The target is CcmI, a c-type cytochrome biogenesis protein from an Acidobacteriota bacterium, or possibly one domain of it: MTLLVLLYVFYLPGKLRLGPEKTRLSFLQERKETVYENLRDLNFDFRAGKLPEADFKTMERSLEDEAAGILAEIASLERFEEQRS

The starting design is a 64-residue minibinder: DIKEKVEEYERIVERDGDSETLASVLEQLEELVAEAAENGGSPEDVRYAIRVIVRIIEKIPEKK

Co-folded model of the target and the binder:
Amino acid sequence: MTLLVLLYVFYLPGKLRLGPEKTRLSFLQERKETVYENLRDLNFDFRAGKLPEADFKTMERSLEDEAAGILAEIASLERFEEQRS
Amino acid sequence: DIKEKVEEYERIVERDGDSETLASVLEQLEELVAEAAENGGSPEDVRYAIRVIVRIIEKIPEKK
């Protein structure tokens, strides 16, 4: 057992497990929030007149498709974890 | 089908509902999107639902 393992235990009091599925769900949740913020900012920039309509439509569609995929994957992982438990 | 539900939720959002109501609508919209995306729902209806979600996000400040 190395000192680094003990430091991890002391410095990560909220989560001691490093399971890949928990990390993946947490990552997807963070990415979801990032995509939502990007869409919020995109809408704000468009309403402020900083963005041409064609660029807005292209970027909005791309971000909306990404958000949908993230939501679907989050829901799938949550159902999968409930079944395993 | 999901378009009608999203339109109902959009009317609730436009009425400036309280933040508890908007948070509930957000959660329900996310579930609708996930089901539609997994089941091959209309991409246009899914994107519409995402647009309503973003409008809710614009109204509910998140503390950072």

The site is helical. Target Tyr36, Leu39, Ala67, Ala68, Leu71 and Ala72 form a largely nonpolar patch, bordered by charges such as target Lys32, Arg40, Glu64 and Asp65. The binder lays its second and third helices against it.

All structures and effects on binding here are computed predictions, not measurements. Each step mutates the reference, the best design so far. Residues belong to the binder unless marked as the target's.

## Step 1: Ser24Arg/Ile50Val/Val54Ile

Ser24 has no steady contact, Ile50 rests on target Glu64 and Ala67, and Val54 touches target Leu39. The variant's predicted affinity stays about level with the reference. The shorter Val50 loses target Ala67 while the larger Ile54 gains target Tyr36, so the changes may cancel.

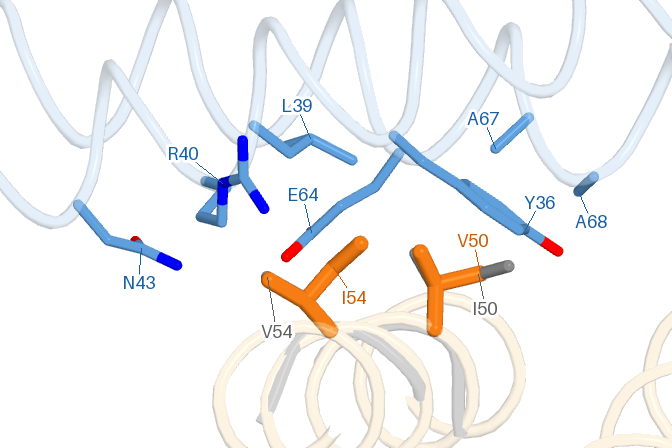
Ile50Val and Val54Ile near target Tyr36, Leu39 and Ala67, with old side chains gray, new ones orange and target residues blue. Here and below, any dashes link polar atoms that lie close in one sampled model; the discussion ignores those that don't recur across predictions.

## Step 2: Glu30Lys/Arg47Lys/Glu58Arg

Glu30, Arg47 and Glu58 form salt bridges with target Lys32, Asp65 and Arg47, respectively. The expected effect on affinity is strongly detrimental. No reliable complex emerges, plausibly because two charge reversals face positive target residues.

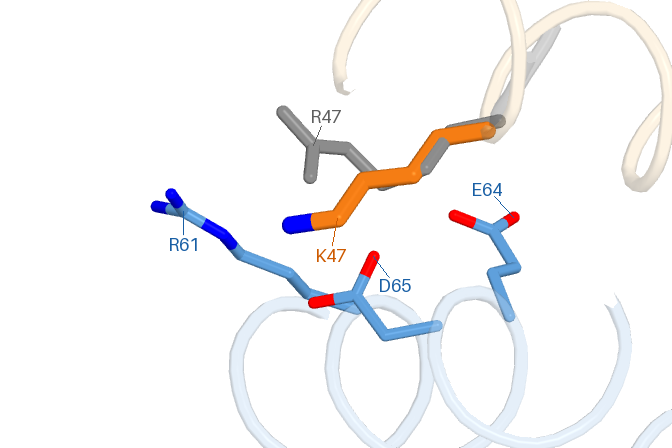
Arg47Lys, overlaid on the reference pose, near target Arg61, Glu64 and Asp65.

## Step 3: Glu30Arg/Val46Asp/Ile50Phe

Glu30 also hydrogen-bonds to target Tyr36, Val46 grazes target Ala68, and Ile50 sits against target Ala67. These mutations push predicted binding sharply downward, leaving the binder's placement uncertain. Lost polar bonds, an acid beside a nonpolar patch and a bulky ring could each contribute.

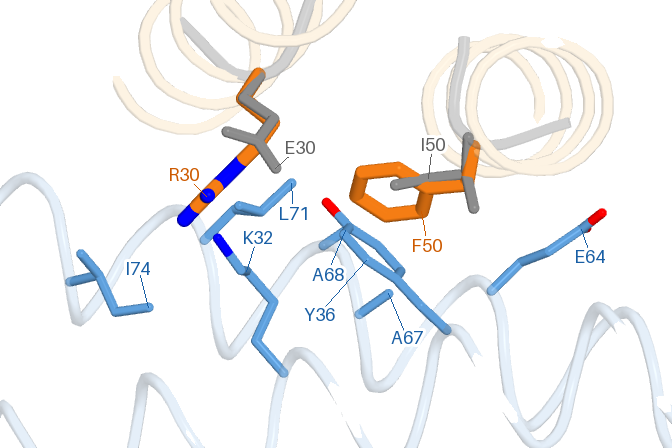
Ile50Phe and Glu30Arg, overlaid on the reference pose, near target Lys32, Tyr36 and Ala67.

## Step 4: Glu30Thr/Ile50Phe/Ile57Gln

Glu30 and Ile57 both contact target Tyr36, while Ile50 meets target Glu64 and Ala67. Modelled binding is severely impaired, with no dependable arrangement. Threonine cannot keep the salt bridge, and polar glutamine may suit the tyrosine ring less than isoleucine does.

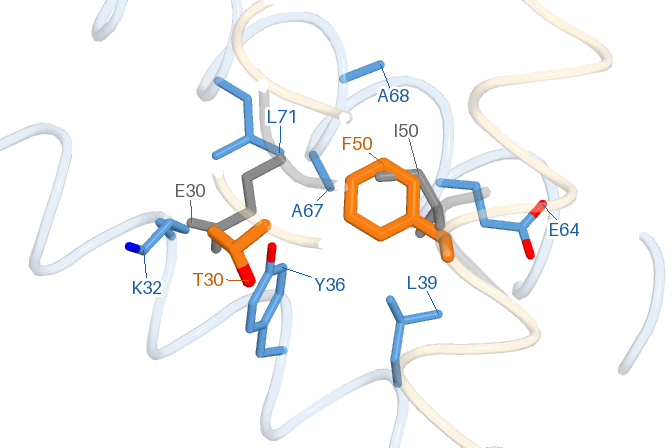
Ile50Phe and Glu30Thr near target Lys32, Tyr36, Glu64 and Ala67.

## Step 5: Ala37Arg/Glu38Met/Arg51Lys

Ala37 brushes target Ala68 and Ala72, while Glu38 and Arg51 pair with target Arg79 and Glu64. Computed affinity is roughly maintained, and the reference stays. Arg37 lies along target Ala68, Gly69 and Ala72 and hydrogen-bonds to the backbone of target Asp65. Lys51 bridges target Glu60 and Glu64. Met38 still touches target Ala72, and Glu35 takes over the bridge to target Arg79, perhaps compensating.

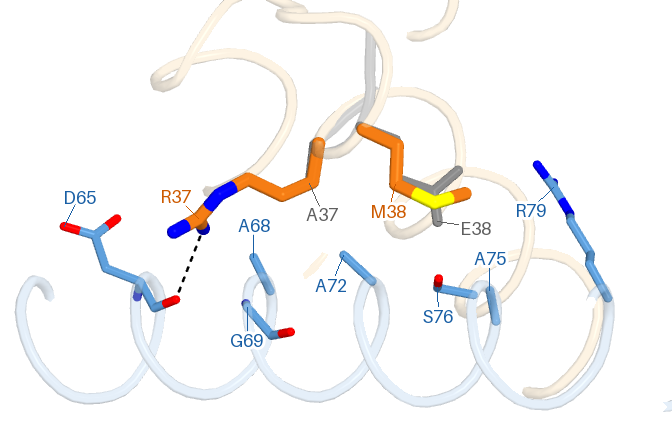
Glu38Met and Ala37Arg near target Asp65, Ala72 and Arg79.

## Step 6: Ile50Ser/Ile57Leu/Glu58Ser

The two isoleucines cover target Ala67 and Tyr36, and Glu58 pairs with target Arg47. The variant's predicted affinity sinks far below the reference. Its position is unresolved, but the serines probably give up both nonpolar packing and a salt bridge.

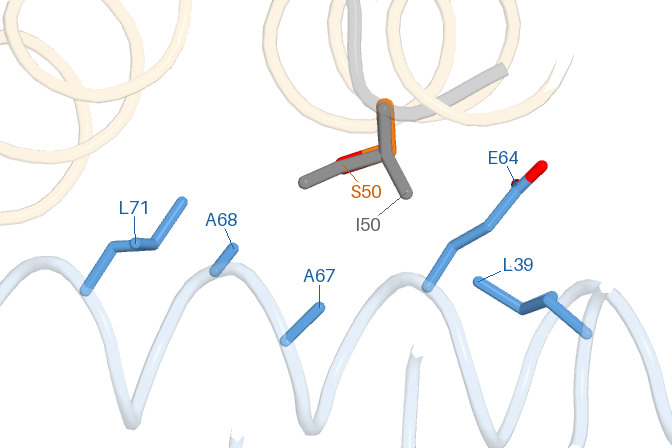
Ile50Ser near target Leu39, Glu64 and Ala67.

## Step 7: Glu38Pro/Arg47Leu/Ile53Arg

Glu38 and Arg47 bridge to target Arg79 and Asp65, and Ile53 leans on target Tyr36. The expected effect on affinity is very harmful, and no convincing complex forms. Besides removing two charge pairs, the mutations may distort the second helix and bury a charge.

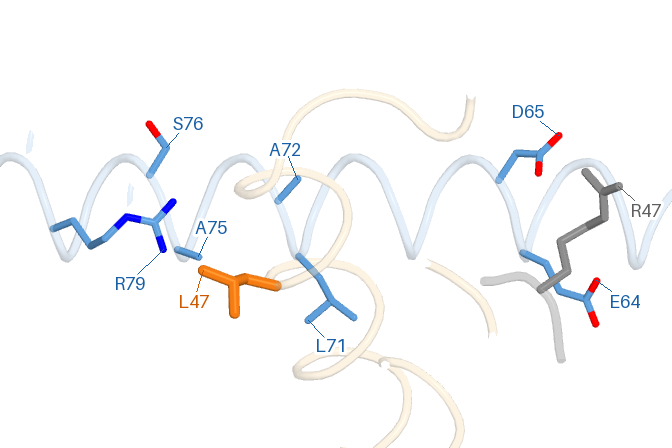
Arg47Leu, overlaid on the reference pose, with target Glu64 and Asp65.

## Step 8: Glu20Pro/Val54Ile/Lys64Asn

Only Val54 has a steady contact here, with target Leu39. These mutations move predicted binding essentially nowhere and are not kept. Ile54 again adds target Tyr36, and Glu58 reaches target Arg40, but the extra contacts bring no clear gain.

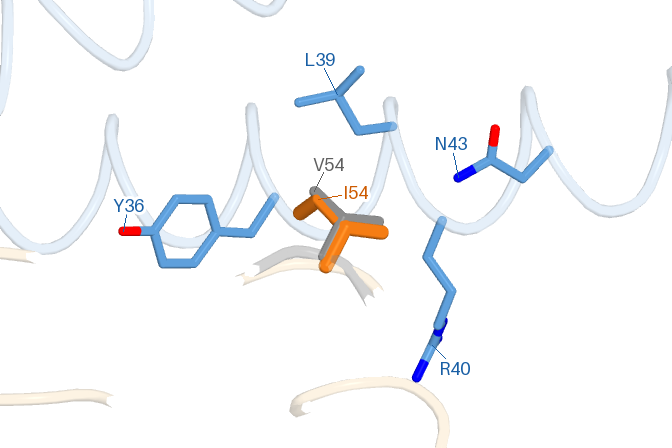
Val54Ile near target Tyr36, Leu39 and Arg40.

## Step 9: Glu30Ala/Ala34Lys/Glu38Phe

The glutamates pair with target Lys32 and Arg79, and Ala34 skims target Leu71, Ala72 and Ala75. Modelled binding is greatly weakened, with no trustworthy placement. Neither salt bridge can survive, and lysine may fit poorly against that nonpolar surface.

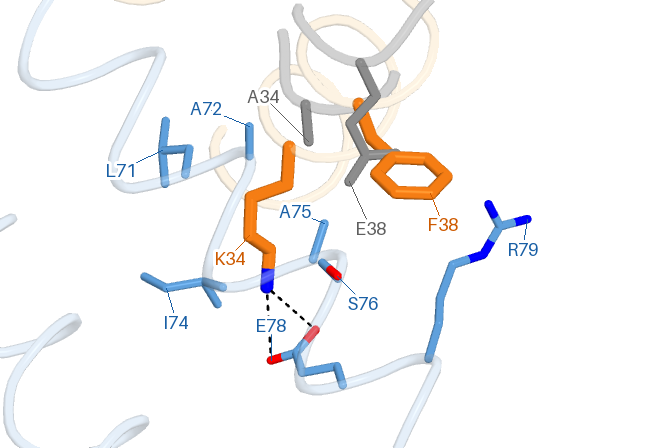
Ala34Lys and Glu38Phe near target Leu71, Ala75 and Arg79.

## Step 10: Glu30Trp/Val33Pro/Arg47Asp

Val33 nestles against target Ala68 and Leu71, while Glu30 and Arg47 hold their salt bridges. Computed affinity decreases steeply, and the geometry is uncertain. Proline likely disturbs the helix, and Asp47 could repel target Glu64 and Asp65.

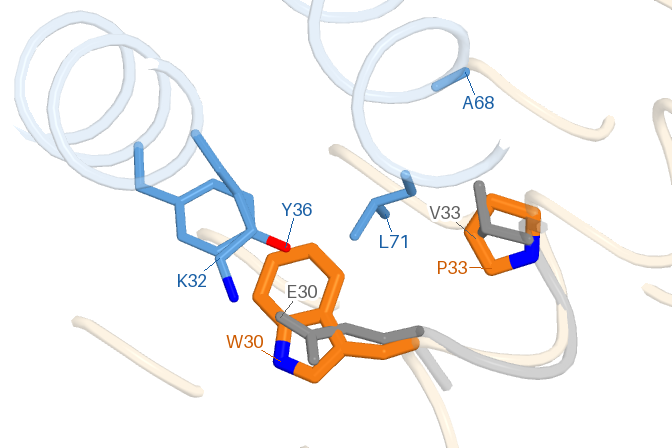
Glu30Trp and Val33Pro, overlaid on the reference pose, near target Lys32, Tyr36 and Leu71.

## Step 11: Glu30Asp/Val33Leu/Arg51His

Glu30 reaches target Lys32 and Tyr36, Val33 meets target Ala68 and Leu71, and Arg51 pairs with target Glu64. Predicted affinity falls far below the reference, without a reliable complex. Shape may matter as much as chemistry: aspartate is shorter, leucine is larger, and histidine is both shorter and mostly neutral.

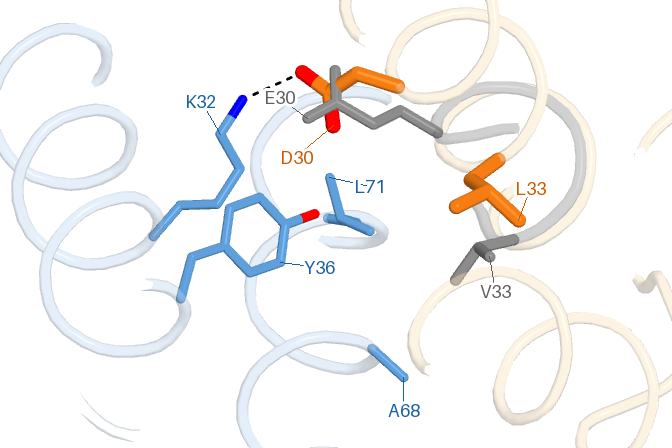
Glu30Asp and Val33Leu near target Lys32, Tyr36, Ala68 and Leu71.

## Step 12: Arg47Gln/Arg51Leu/Ile57Ser

The arginines pair with target Asp65 and Glu64, and Ile57 touches target Tyr36. The expected effect on affinity is detrimental. Gln47 still rests on target Glu64, Leu51 only grazes target Glu60, and Ser57 hydrogen-bonds to target Arg40. That seems too little to replace two salt bridges and a ring contact.

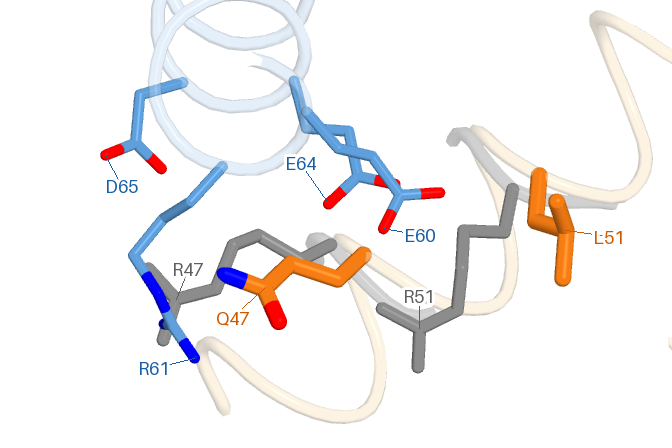
Arg47Gln and Arg51Leu near target Glu60, Glu64 and Asp65.

## Step 13: Ala37Phe/Arg47Glu/Ile53Arg

Ala37 lightly meets target Ala68 and Ala72, Arg47 bridges target Asp65, and Ile53 contacts target Tyr36. The mutations drive predicted binding far downward, with no settled placement. An acid facing acids and a charge replacing nonpolar packing are plausible causes.

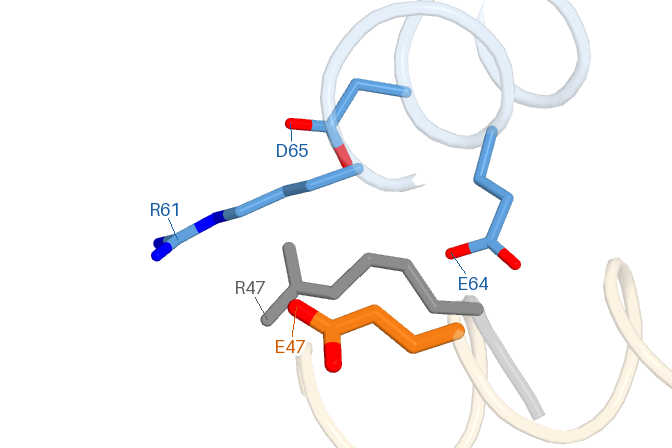
Arg47Glu, overlaid on the reference pose, near target Arg61, Glu64 and Asp65.

## Step 14: Val13Ala/Val54Ile/Pro61Glu

Val54 touches target Leu39, while Val13 and Pro61 have no steady contact. Modelled binding is improved, and this variant replaces the starting design as the reference. Ile54 spans target Tyr36, Leu39 and Arg40. Ile57 now meets that arginine too, and Glu61 brushes it.

Val54Ile brought no clear gain in steps 1 and 8, so its companions probably matter. Removing proline may steady the end of the third helix, though no variant isolates this.

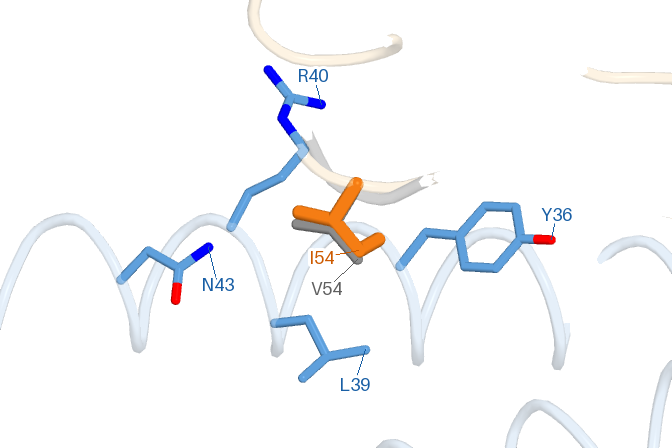
Val54Ile near target Tyr36, Leu39, Arg40 and Asn43.

## Step 15: Glu38Arg/Arg51Asn/Glu58Arg

In the new reference, Glu38, Arg51 and Glu58 pair with target Arg79, Glu64 and Arg47. Computed affinity decreases. Arg38 and Arg58 now sit near target arginines, and Asn51 offers target Glu64 only a hydrogen bond. Trading attraction for repulsion is a likely cause.

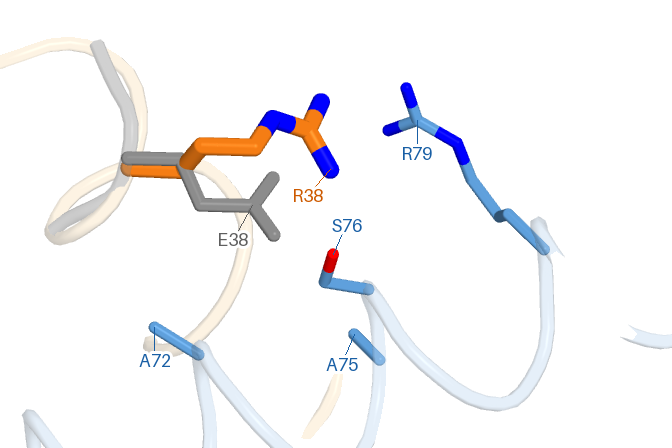
Glu38Arg near target Ala72 and Arg79.

## Step 16: Leu26Arg/Ala37Val/Glu58Asp

Leu26 has no steady contact, Ala37 grazes target Ala68 and Ala72, and Glu58 engages target Arg40, Asn43 and Arg47. Predicted affinity rises above the reference, and all three mutations are carried forward.

Arg26 bridges target Glu33 and lies against target Tyr36, despite the nearby positive charge of target Lys32. Val37 settles onto both target alanines, and Asp58 moves its salt bridge to target Arg40. Together these apparently outweigh packing lost at Ala34, Glu38 and Ile54.

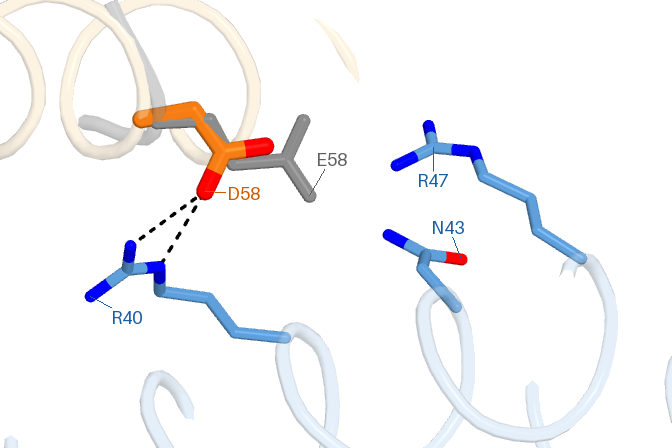
Glu58Asp near target Arg40, Asn43 and Arg47.

## Step 17: Glu30Ala/Arg47Glu/Asp58Gly

The three old residues form salt bridges with target Lys32, Asp65 and Arg40. The expected effect on affinity is severely detrimental. Ala30 retains only target Leu71, and Gly58 has no steady contact. Glu47 pairs with target Arg61 but sits near target Glu64 and Asp65. Lost bonds and repulsion likely dominate, even though Glu61 picks up a bridge to target Arg40.

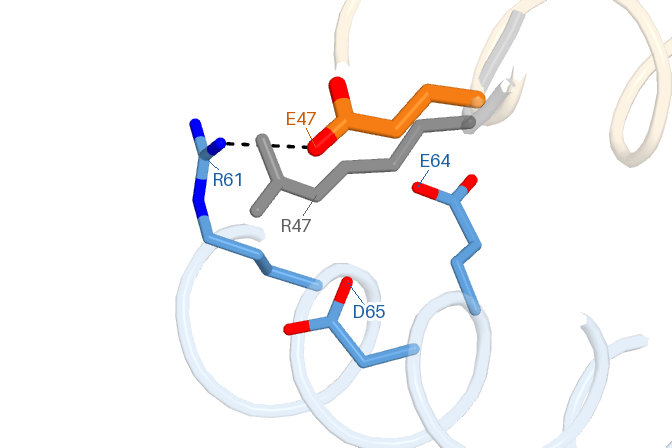
Arg47Glu near target Arg61, Glu64 and Asp65.

## What the target wants

The best design combines steps 14 and 16 and is predicted to bind far better than the start: DIKEKVEEYERIAERDGDSETLASVREQLEELVAEAVENGGSPEDVRYAIRVIIRIIDKIEEKK

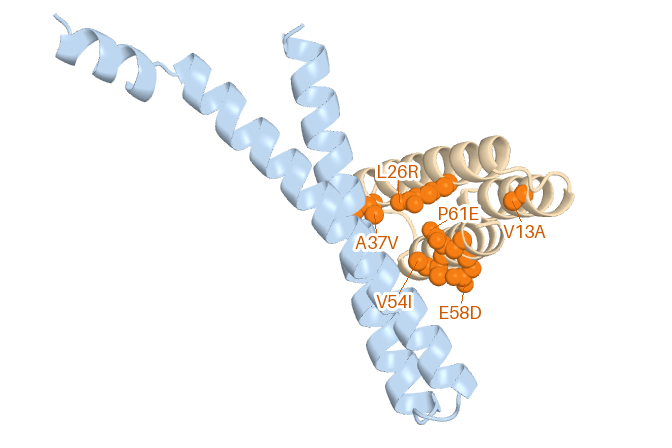
The final complex, with the target pale blue, the binder pale orange and side chains changed from the start as orange spheres.

The predictions favor a core of branched nonpolar side chains: Val33 and Val37 over target Ala68, Leu71 and Ala72, Ile50 on target Ala67, and Ile53, Ile54 and Ile57 around target Tyr36.

Around that core, they favor matched charges. Glu30 serves target Lys32 and Tyr36, Arg26 reaches target Glu33, and positive residues at 47 and 51 meet target Asp65 and Glu64. An acid at 58 suits target Arg40 or Arg47, while Glu38 looks replaceable when another acid covers target Arg79.

They disfavor reversing these charges, putting proline in the second helix's contact face, and making the core polar. Every variant that changes the binder's Glu30 or Arg47 fares worse, so both are worth keeping, although neither is ever mutated alone.